# Side-chain swaps in an antibody Fv designed against a HEAT repeat protein

The target was a HEAT repeat domain-containing protein from Azospirillum argentinense.

Target sequence: METLIRLLQTDLSAEDAAEVPAVIKDVSQDNERTAAAAVRLRGMLSKLGKPAHDVAIKVISDIASATAKKFLGL

Starting Fv, numbered sequentially along each chain: VH: EVQLQQSGAELVRPGASVKLSCTASGFTFTKHFMHWVKQRPEQGLEWIGRINPVNGDTEYDPSFQGKATITADTSSNTAYLELSSLTSEDTAVYYCTRESEDTRRAMDYWGQGTSVTVSS VL: DIQMTQSPASLSASVGETVTITCRASGNLYGSVAWYQQKQGKSPQLLVYNTDNLEDGVPSRFSGSGSGTQYSLKINSLQPEDFGSYYCQHTDFGAIVTFGGGTKLEVK

Folding the sequences together gives this model.
Amino acid sequence: METLIRLLQTDLSAEDAAEVPAVIKDVSQDNERTAAAAVRLRGMLSKLGKPAHDVAIKVISDIASATAKKFLGL
Amino acid sequence: EVQLQQSGAELVRPGASVKLSCTASGFTFTKHFMHWVKQRPEQGLEWIGRINPVNGDTEYDPSFQGKATITADTSSNTAYLELSSLTSEDTAVYYCTRESEDTRRAMDYWGQGTSVTVSS
Amino acid sequence: DIQMTQSPASLSASVGETVTITCRASGNLYGSVAWYQQKQGKSPQLLVYNTDNLEDGVPSRFSGSGSGTQYSLKINSLQPEDFGSYYCQHTDFGAIVTFGGGTKLEVK
Repeated sequence: METLIRLLQTDLSAEDAAEVPAVIKDVSQDNERTAAAAVRLRGMLSKLGKPAHDVAIKVISDIASATAKKFLGL
Repeated sequence: EVQLQQSGAELVRPGASVKLSCTASGFTFTKHFMHWVKQRPEQGLEWIGRINPVNGDTEYDPSFQGKATITADTSSNTAYLELSSLTSEDTAVYYCTRESEDTRRAMDYWGQGTSVTVSS
Repeated sequence: DIQMTQSPASLSASVGETVTITCRASGNLYGSVAWYQQKQGKSPQLLVYNTDNLEDGVPSRFSGSGSGTQYSLKINSLQPEDFGSYYCQHTDFGAIVTFGGGTKLEVK
């Protein structure tokens, strides 16, 4: 989880980087914010180069809720 | 115009502490990580650490753990570096610098530097 | 931890020459490299970010390249204003930042 947070923050502004922990928490849970968090996570993932993207997808597959996986196409 | 204005030179005794400031203008402070970099006389650049001014999250080079404390105040657009238990090895110029958005941690604007001299 | 070895430590060259400065990592890098110029008595200035992108206002005679463990800054046709010190910078997965040891470029 910490590695994923650091990876996603690499190319984000300080404002967007501050949101990453909450986005990951909501993606790992199945709550009313999970779908929106998954959509936001897709946007963050699109900024990564392929090696980082592949690492991120592997970690997300391990922690994401079923609802989040559906919105991420996993 | 982007500016990082650093506090003035410090002459301090061994064992004391000092707190340096870096006031930002000309950009949205909360969009940028702030970094501190040390340069001893006639030496290279040493990264001290960085802060996310939005949430206060910090990262330090292991060699500065316990020596340096970085803080930020978004109401005054100011970052701070506190150095504790000063020794002659802390005599250096200290730069604050802004991390660019979307440039993979590149530092696109630098303050003018603050000279710290530790003398007995 | 990945160490960055910058070479040469110093270099003498004449105006009009082409020079290359290198940074070598002790292992494969995920992240990217930035290059900085520091003239005597001045703050560092960003030249190149993300390995090969020129910062706005930097002359096209500067170019960056590299991948994996080796990165280079090339200066074609040196000008009088190019003499000074140069530093590479690396970061890995948003981890700590590391600068190379620096290269002092002096007029021959």

All structures and effects on binding here are a model's best guesses, computed rather than measured.

## Mutant 1: heavy-chain Phe33 and Asn55

Against the starting design, swapping heavy-chain Phe33 to Lys and Asn55 to Leu was predicted to lose heavily on binding. Phe33, in CDR-H1, had rested against target Ala14 and Ala17, and Asn55, in CDR-H2, against Ala18 on the same helix. The mutant could not be placed reliably, so its contacts were unknown. Putting a charge on this nonpolar alanine patch was a plausible cost, though neither swap was isolated. The starting sequence remained the working design.

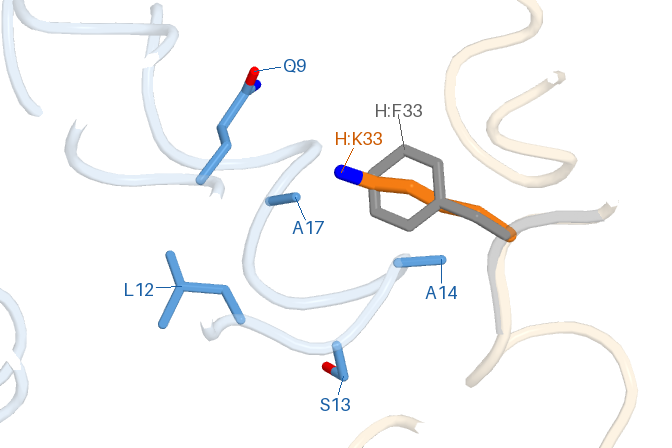
Heavy-chain Phe33 to Lys overlaid on the earlier pose, with the old side chain gray, the new one orange, and target residues including Ala14 and Ala17 blue. Only one of the repeated predictions is pictured each time, with dashes for its possible hydrogen bonds; only those that persist from model to model count as bonds in the text.

## Mutant 2: heavy-chain Asn52 and Asp102

Carrying heavy-chain Asn52 to Met and Asp102 to Asn, the binder was predicted to bind far worse than the working design. Asn52, in CDR-H2, had lain against target Ala14 and hydrogen-bonded to its backbone, while Asp102, in CDR-H3, only grazed target Asp11. No dependable complex emerged. Methionine cannot reproduce an amide's hydrogen bonding, which may have mattered, but the loss of charge at 102 could also have contributed.

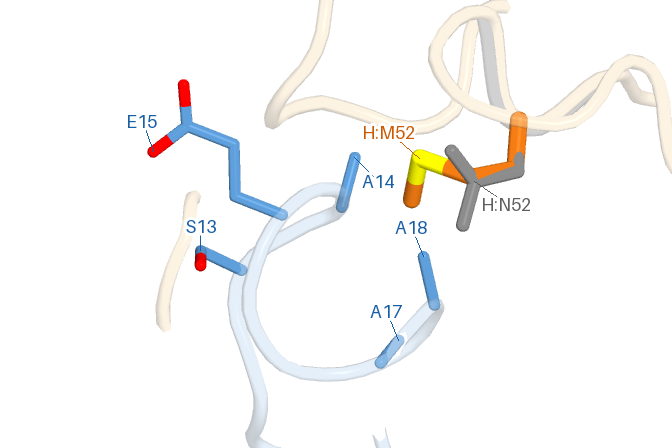
Heavy-chain Asn52 to Met, overlaid on the earlier pose near target Ala14 and Glu15.

## Mutant 3: heavy-chain His32 and Arg105

Heavy-chain His32 to Tyr with Arg105 to Thr was flagged in the prediction as much looser than the working design. His32, in CDR-H1, had only brushed target Ala14, and Arg105, in CDR-H3, had done the same at Gln9 and Thr10. Such faint contacts did not explain why the mutant lacked a clear binding position.

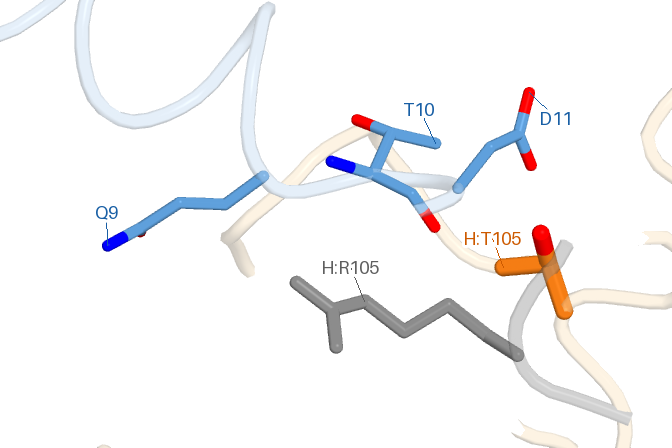
Heavy-chain Arg105 to Thr, set on the earlier pose beside target Gln9, Thr10 and Asp11.

## Mutant 4: heavy-chain His32 and Val54

The mutant with heavy-chain His32 to Ile and Val54 to Arg engaged the target far less strongly in the model than the working design did. Beside His32's light touch on target Ala14, Val54 in CDR-H2 had a fuller role, fitting against Ala14, Glu15 and Ala18. The new arrangement was uncertain. Arginine might have been too long and polar for that spot, even with a glutamate nearby, or isoleucine might have disturbed CDR-H1.

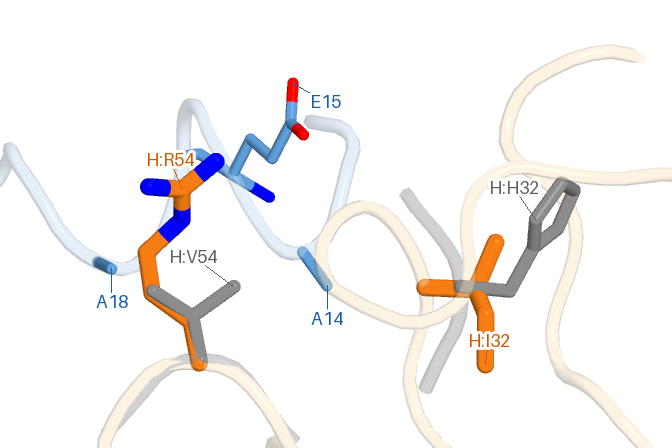
Heavy-chain Val54 to Arg and His32 to Ile, overlaid on the earlier pose with target Ala14, Glu15 and Ala18.

## Mutant 5: heavy-chain Lys31 and Arg50

Against the working design, heavy-chain Lys31 to Arg plus Arg50 to Tyr lost by a wide margin on predicted binding. Lys31, in CDR-H1, had shared a main-chain hydrogen bond with target Ala14 and leaned on Glu15. Arg50, in CDR-H2, had no lasting contact with the target. With no trustworthy placement for the mutant, the effect of a broader charged tip at 31 could not be separated from that of a neutral ring at 50.

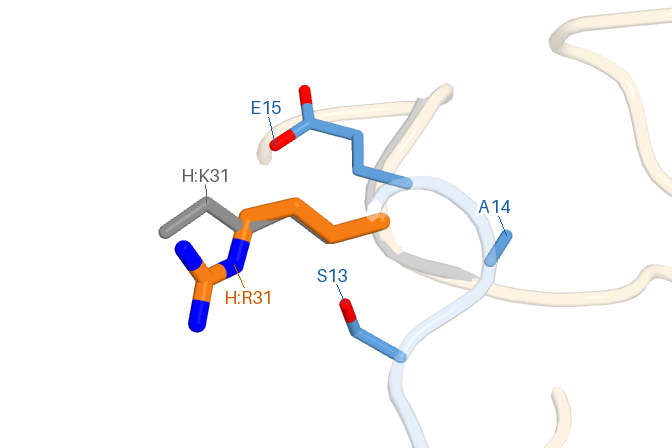
Heavy-chain Lys31 to Arg, superimposed on the earlier pose by target Ser13, Ala14 and Glu15.

## Mutant 6: heavy-chain Arg105 and light-chain Tyr30

With heavy-chain Arg105 to His and light-chain Tyr30 to Trp, the binder was expected to bind far worse than the working design. Arg105 had skimmed target Gln9 and Thr10, and Tyr30, in CDR-L1, had sat against target Pro51. The mutant found no convincing position. Aromatic rings generally pair well with proline, so tryptophan was chemically reasonable, but its bulk or the loss of arginine could have been costly.

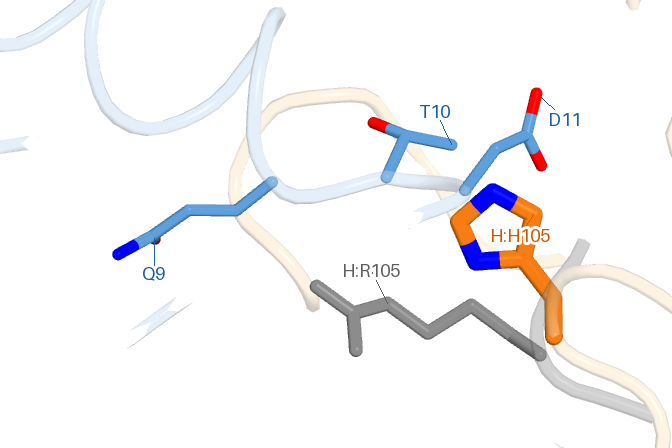
Heavy-chain Arg105 to His, overlaid on the earlier pose near target Gln9, Thr10 and Asp11.

## Mutant 7: heavy-chain Lys31

Heavy-chain Lys31 to Asn alone came out as probably much looser than the working design in the prediction. Asparagine could in principle have kept the main-chain bond to target Ala14, yet no reliable complex formed in the model. That pointed to the side chain, perhaps to the way a slender, positive lysine lay against the acidic target Glu15.

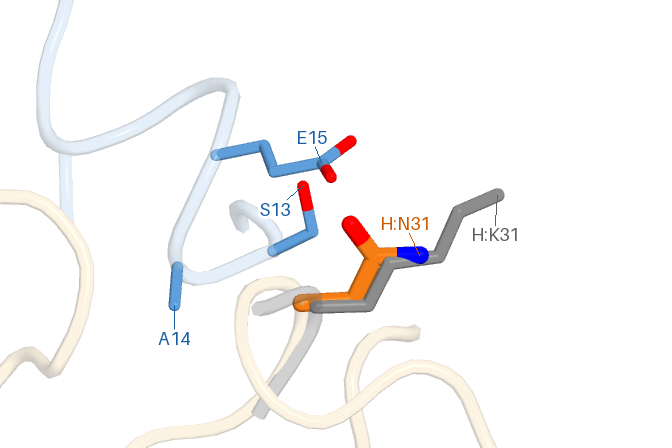
Heavy-chain Lys31 to Asn, set on the earlier pose beside target Ala14 and Glu15.

## Mutant 8: heavy-chain Arg105

The heavy-chain Arg105 to Leu mutant was computed to engage the target far less strongly than the working design. Arginine's marginal contacts with target Gln9 and Thr10 gave way to an undefined binding mode. This time the position was isolated. Since threonine and histidine had also appeared in much poorer mutants, arginine's reach or charge presumably mattered more than those contacts suggested.

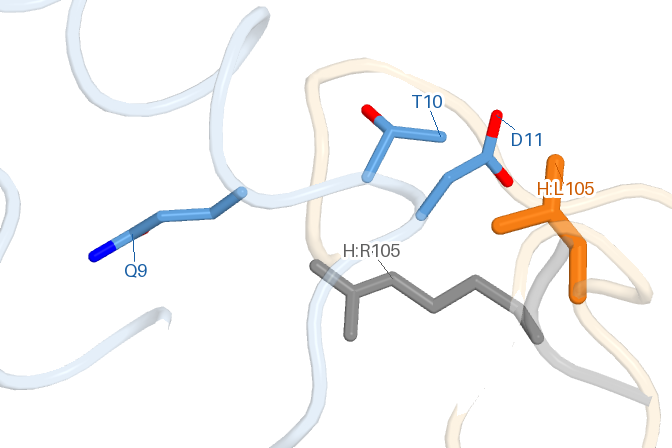
Heavy-chain Arg105 to Leu, superimposed on the earlier pose with target Gln9, Thr10 and Asp11.

## Mutant 9: heavy-chain Asn52

Against the working design, heavy-chain Asn52 to Leu was a large predicted loss on binding, and the mutant could not be positioned with confidence. Leucine roughly matches asparagine in shape but has no side-chain group to hydrogen-bond with the backbone of target Ala14. Together with the methionine mutant, this suggested that the position needed its polar amide, even beside a nonpolar patch.

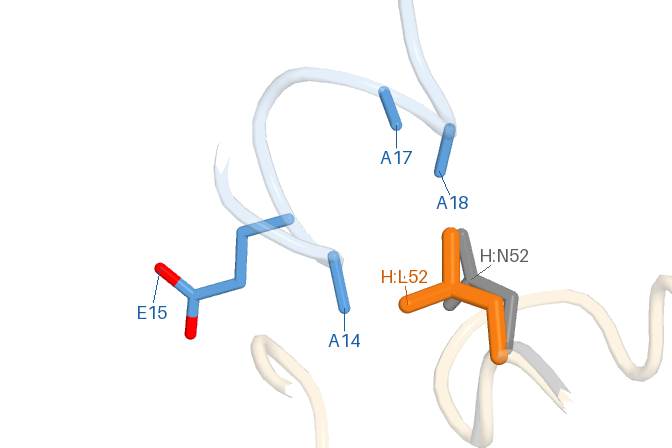
Heavy-chain Asn52 to Leu, overlaid on the earlier pose near target Ala14, Ala17 and Ala18.

## Mutant 10: heavy-chain Phe33 and Val54

Carrying heavy-chain Phe33 to Gly and Val54 to Pro, the binder was modelled as binding far worse than the working design, still the starting sequence. The original pair had covered target Ala14, Glu15, Ala17 and Ala18, whereas the mutant had no clear placement. Glycine removed the ring entirely and proline restricted the CDR-H2 backbone, and either could have spoiled the fit to the helix.

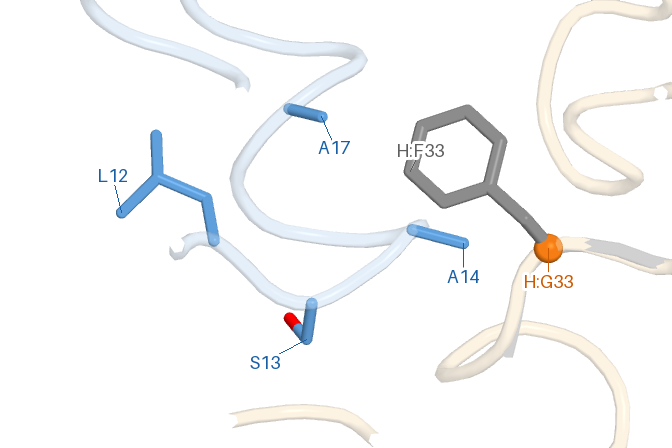
Heavy-chain Phe33 to Gly, set on the earlier pose by target Ala14 and Ala17.

## Mutant 11: light-chain Ala95

Light-chain Ala95 to Gly was flagged by the prediction as probably tighter than the working design. Ala95, in CDR-L3, had made no consistent target contact, while glycine just reached target Thr10. Elsewhere, heavy-chain Arg104 lost its salt bridge to target Asp11, so the contacts alone did not account for the gain. Removing the methyl group may have given the loop room or freedom to settle closer. This mutant became the working design.

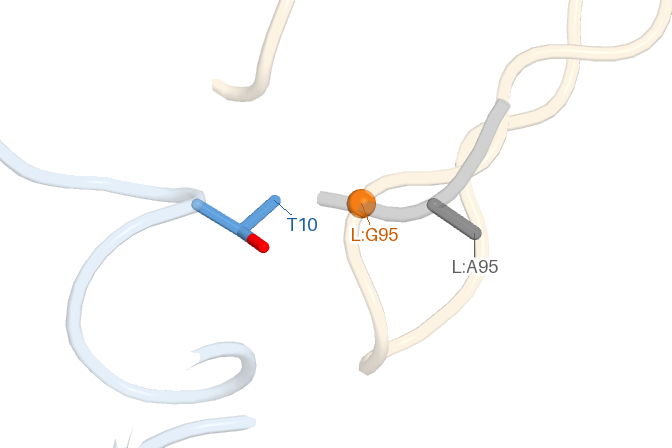
Light-chain Ala95 to Gly next to target Thr10.

## Mutant 12: heavy-chain Glu99 and light-chain Ser32

The mutant with heavy-chain Glu99 to Arg and light-chain Ser32 to Glu was predicted to engage the target more strongly than the working design. Glu99, in CDR-H3, had scarcely met target Thr10, but arginine hydrogen-bonded to the backbone of Gln9, Thr10 and Leu12, where a target helix runs into a loop. Helix ends like this expose carbonyl oxygens, which suit a positive donor better than a carboxylate.

Light-chain position 32, in CDR-L1, had no stable target contact before or after. Target Arg6 lost both a salt bridge with heavy-chain Asp57 and an unfavorable closeness to heavy-chain Arg50. Arg99 offered the more visible explanation, though it was not tested alone. Both swaps were carried forward.

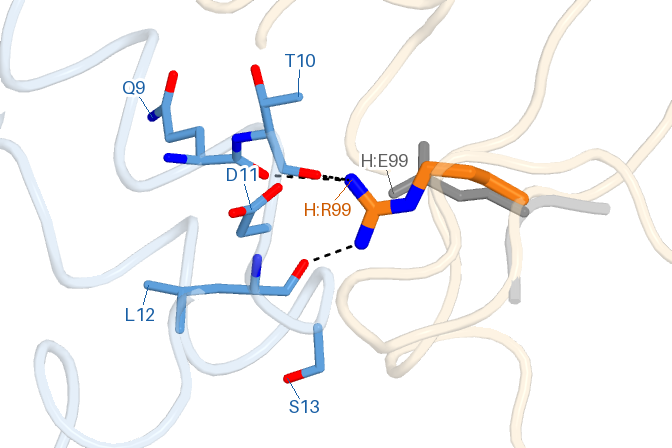
Heavy-chain Glu99 to Arg with target Gln9 through Ser13.

## Mutant 13: heavy-chain Thr28 and light-chain Gly95

Against the working design, heavy-chain Thr28 to Gly with light-chain Gly95 to Tyr fell far behind on predicted binding. Position 28, in CDR-H1, gave up a faint contact with target Glu15. The backbone of Gly95 had by now been hydrogen-bonding to target Thr10, and tyrosine traded that for packing against Arg6. Heavy-chain Asn55 also came away from target Ala18, and light-chain Phe93 from target Ala52. The large ring may have displaced CDR-L3, although the Thr28 swap could have shared the blame.

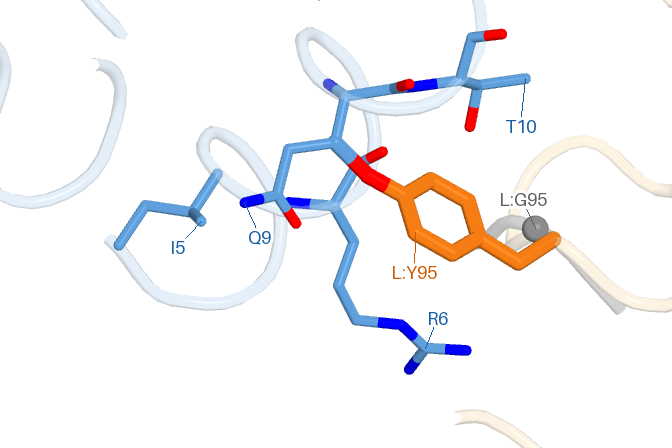
Light-chain Gly95 to Tyr among target Ile5, Arg6, Gln9 and Thr10.

## Mutant 14: light-chain Glu55 and Gly94

Carrying light-chain Glu55 to Ala and Gly94 to Ala, the binder was expected to bind better than the working design. Little changed locally: position 55, in CDR-L2, still had no persistent target contact, and position 94, in CDR-L3, still grazed target Arg6 and Thr10.

The differences appeared in the heavy chain. Glu101 gained a hydrogen bond to the backbone of target Ser13, and Asp57 regained its salt bridge to target Arg6, which again lay near the like-charged Arg50. Asn55 stopped packing against target Ala18, and Arg99 lost its bonds to target Gln9 and Thr10. This mixed exchange suggested a small shift in how the Fv sat, without showing which swap helped. Both were kept.

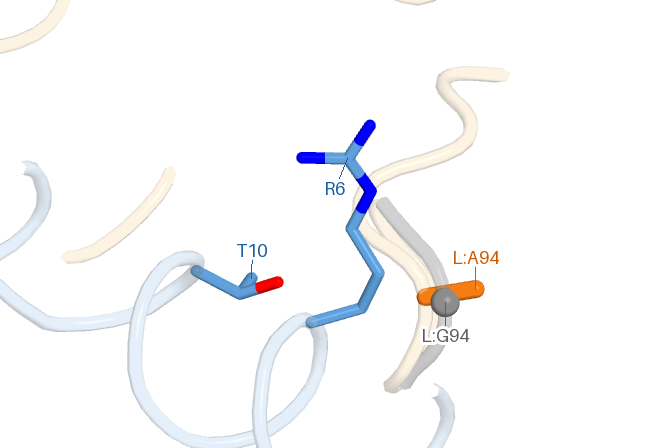
Light-chain Gly94 to Ala beside target Arg6 and Thr10.

## Mutant 15: heavy-chain Val54 and Arg99

Heavy-chain Val54 to Arg with Arg99 back to Glu was predicted to be much looser than the working design. Val54 had fitted against target Ala14, Glu15 and Ala18, and Arg99 had bonded to the backbone of target Leu12. As in Mutant 4, which also put arginine at 54, no credible complex emerged. Crowding the helix and removing a hydrogen-bond donor were both plausible causes.

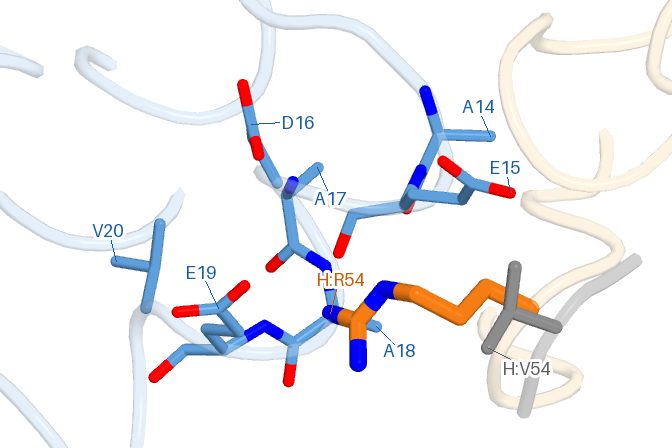
Heavy-chain Val54 to Arg, overlaid on the earlier pose along target Ala14 through Val20.

## Mutant 16: light-chain Phe93

The light-chain Phe93 to His mutant engaged the target less strongly in the model than the working design did. Phe93, in CDR-L3, had nestled against target Leu7, Pro51 and Ala52, with its backbone hydrogen-bonded to Thr10. Histidine retained only Leu7 and Ala52, suggesting that this hydrophobic patch preferred the larger, less polar ring.

Heavy-chain Arg99 recovered its bonds to target Gln9 and Thr10. Heavy-chain Glu101 moved away from the like-charged target Asp16, but lost its Ser13 hydrogen bond and a salt bridge to target Lys47. The swap was dropped.

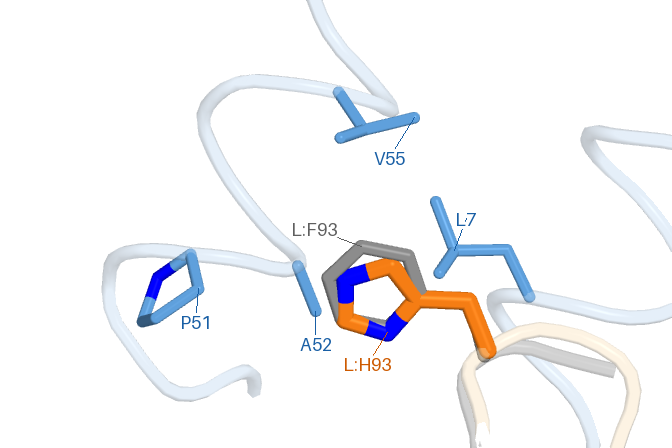
Light-chain Phe93 to His with target Leu7, Pro51, Ala52 and Val55.

## Mutant 17: heavy-chain Phe33 and Asn55

Against the working design, heavy-chain Phe33 to Gln and Asn55 to Val lost badly on computed binding. Glutamine exchanged the ring's packing against target Ala14 and Ala17 for a hydrogen bond to the backbone of Gln9. Valine sat more fully against target Ala18 than asparagine had, and target Arg6 parted from heavy-chain Asp57 and Arg50. With lysine, glycine and glutamine at 33 all occurring in much poorer mutants, the ring looked important, although each came with a second swap.

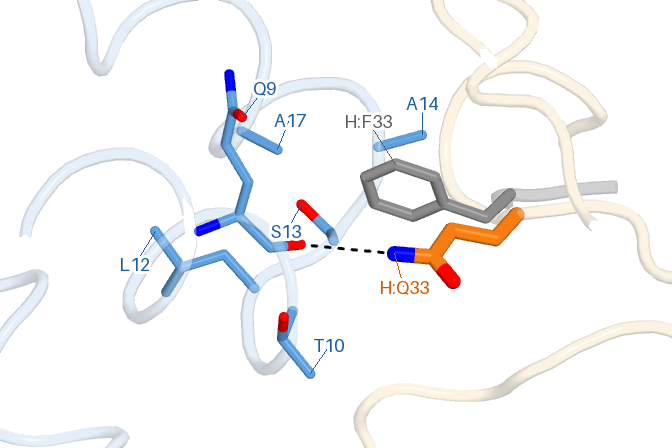
Heavy-chain Phe33 to Gln near target Gln9, Ala14 and Ala17.

## Mutant 18: heavy-chain Lys31 and light-chain Ala94

With heavy-chain Lys31 to Phe and light-chain Ala94 to Pro, the binder was predicted to bind far worse than the working design. Phe31 kept the main-chain bond to target Ala14 and the contact with Glu15, but carried no complementary charge. Pro94 pressed against target Arg6, where alanine had only brushed Arg6 and Thr10.

In the heavy chain, Asn55 and Arg99 regained their earlier contacts, while Glu101 left target Ser13, Asp16 and Lys47. The same Glu101 loss had accompanied Mutant 16, hinting that its bonds outweighed the extra ones from Arg99. Either the missing lysine or a stiffer CDR-L3 could have been responsible.

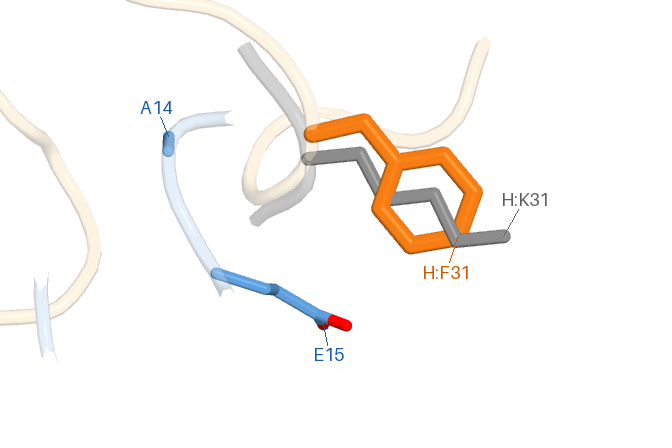
Heavy-chain Lys31 to Phe beside target Ala14 and Glu15.

## The best design and what the target favored

Mutant 14 was the best overall, with a confidently modelled interface and far better predicted binding than the start. It carried heavy-chain Glu99 to Arg and light-chain Ser32 to Glu, Glu55 to Ala, Gly94 to Ala and Ala95 to Gly.

Final Fv: VH: EVQLQQSGAELVRPGASVKLSCTASGFTFTKHFMHWVKQRPEQGLEWIGRINPVNGDTEYDPSFQGKATITADTSSNTAYLELSSLTSEDTAVYYCTRRSEDTRRAMDYWGQGTSVTVSS VL: DIQMTQSPASLSASVGETVTITCRASGNLYGEVAWYQQKQGKSPQLLVYNTDNLADGVPSRFSGSGSGTQYSLKINSLQPEDFGSYYCQHTDFAGIVTFGGGTKLEVK

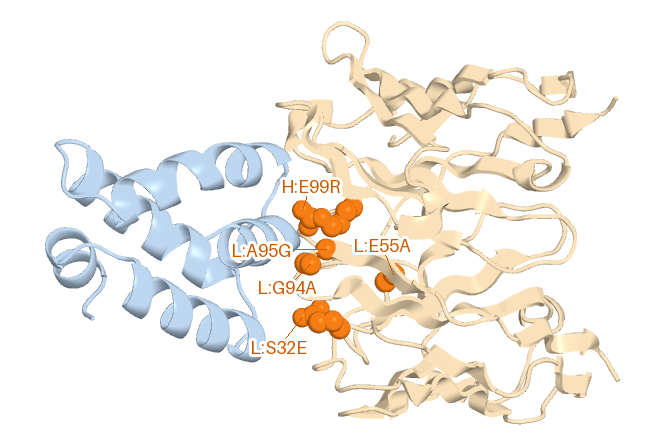
The whole final complex, with the target pale blue, the binder pale orange, and side chains that differ from the start as orange spheres.

Along the target helix from Ala14 to Ala18, the predictions favored nonpolar cover from heavy-chain Phe33 and Val54, with the Asn52 amide bonding to the target backbone. Heavy-chain Thr30 and Lys31 added main-chain hydrogen bonds and contact with target Glu15. Single swaps supported keeping Lys31 and Asn52, whereas the evidence for Phe33 and Val54 came from pairs.

Around target Thr10 to Ser13, they favored long, charged heavy-chain residues. Arg99 bonded to the Leu12 backbone, Glu101 reached Ser13 and Lys47, and Arg105 ended up against Thr10 with a salt bridge to Asp11. Nearby, the acidic heavy-chain Asp57 and Glu59 paired with target Arg6.

In the light chain, they favored aromatic Tyr30 and Phe93 over the patch of target Leu7, Pro51 and Ala52, and small residues at 94 and 95, where the CDR-L3 backbone approached target Thr10.

The predictions argued against leucine at heavy-chain 52 or 105, asparagine at heavy-chain 31 and histidine at light-chain 93. Less directly, they disfavored losing the ring at heavy-chain 33, arginine or proline at heavy-chain 54, proline at light-chain 94 and bulk at light-chain 95.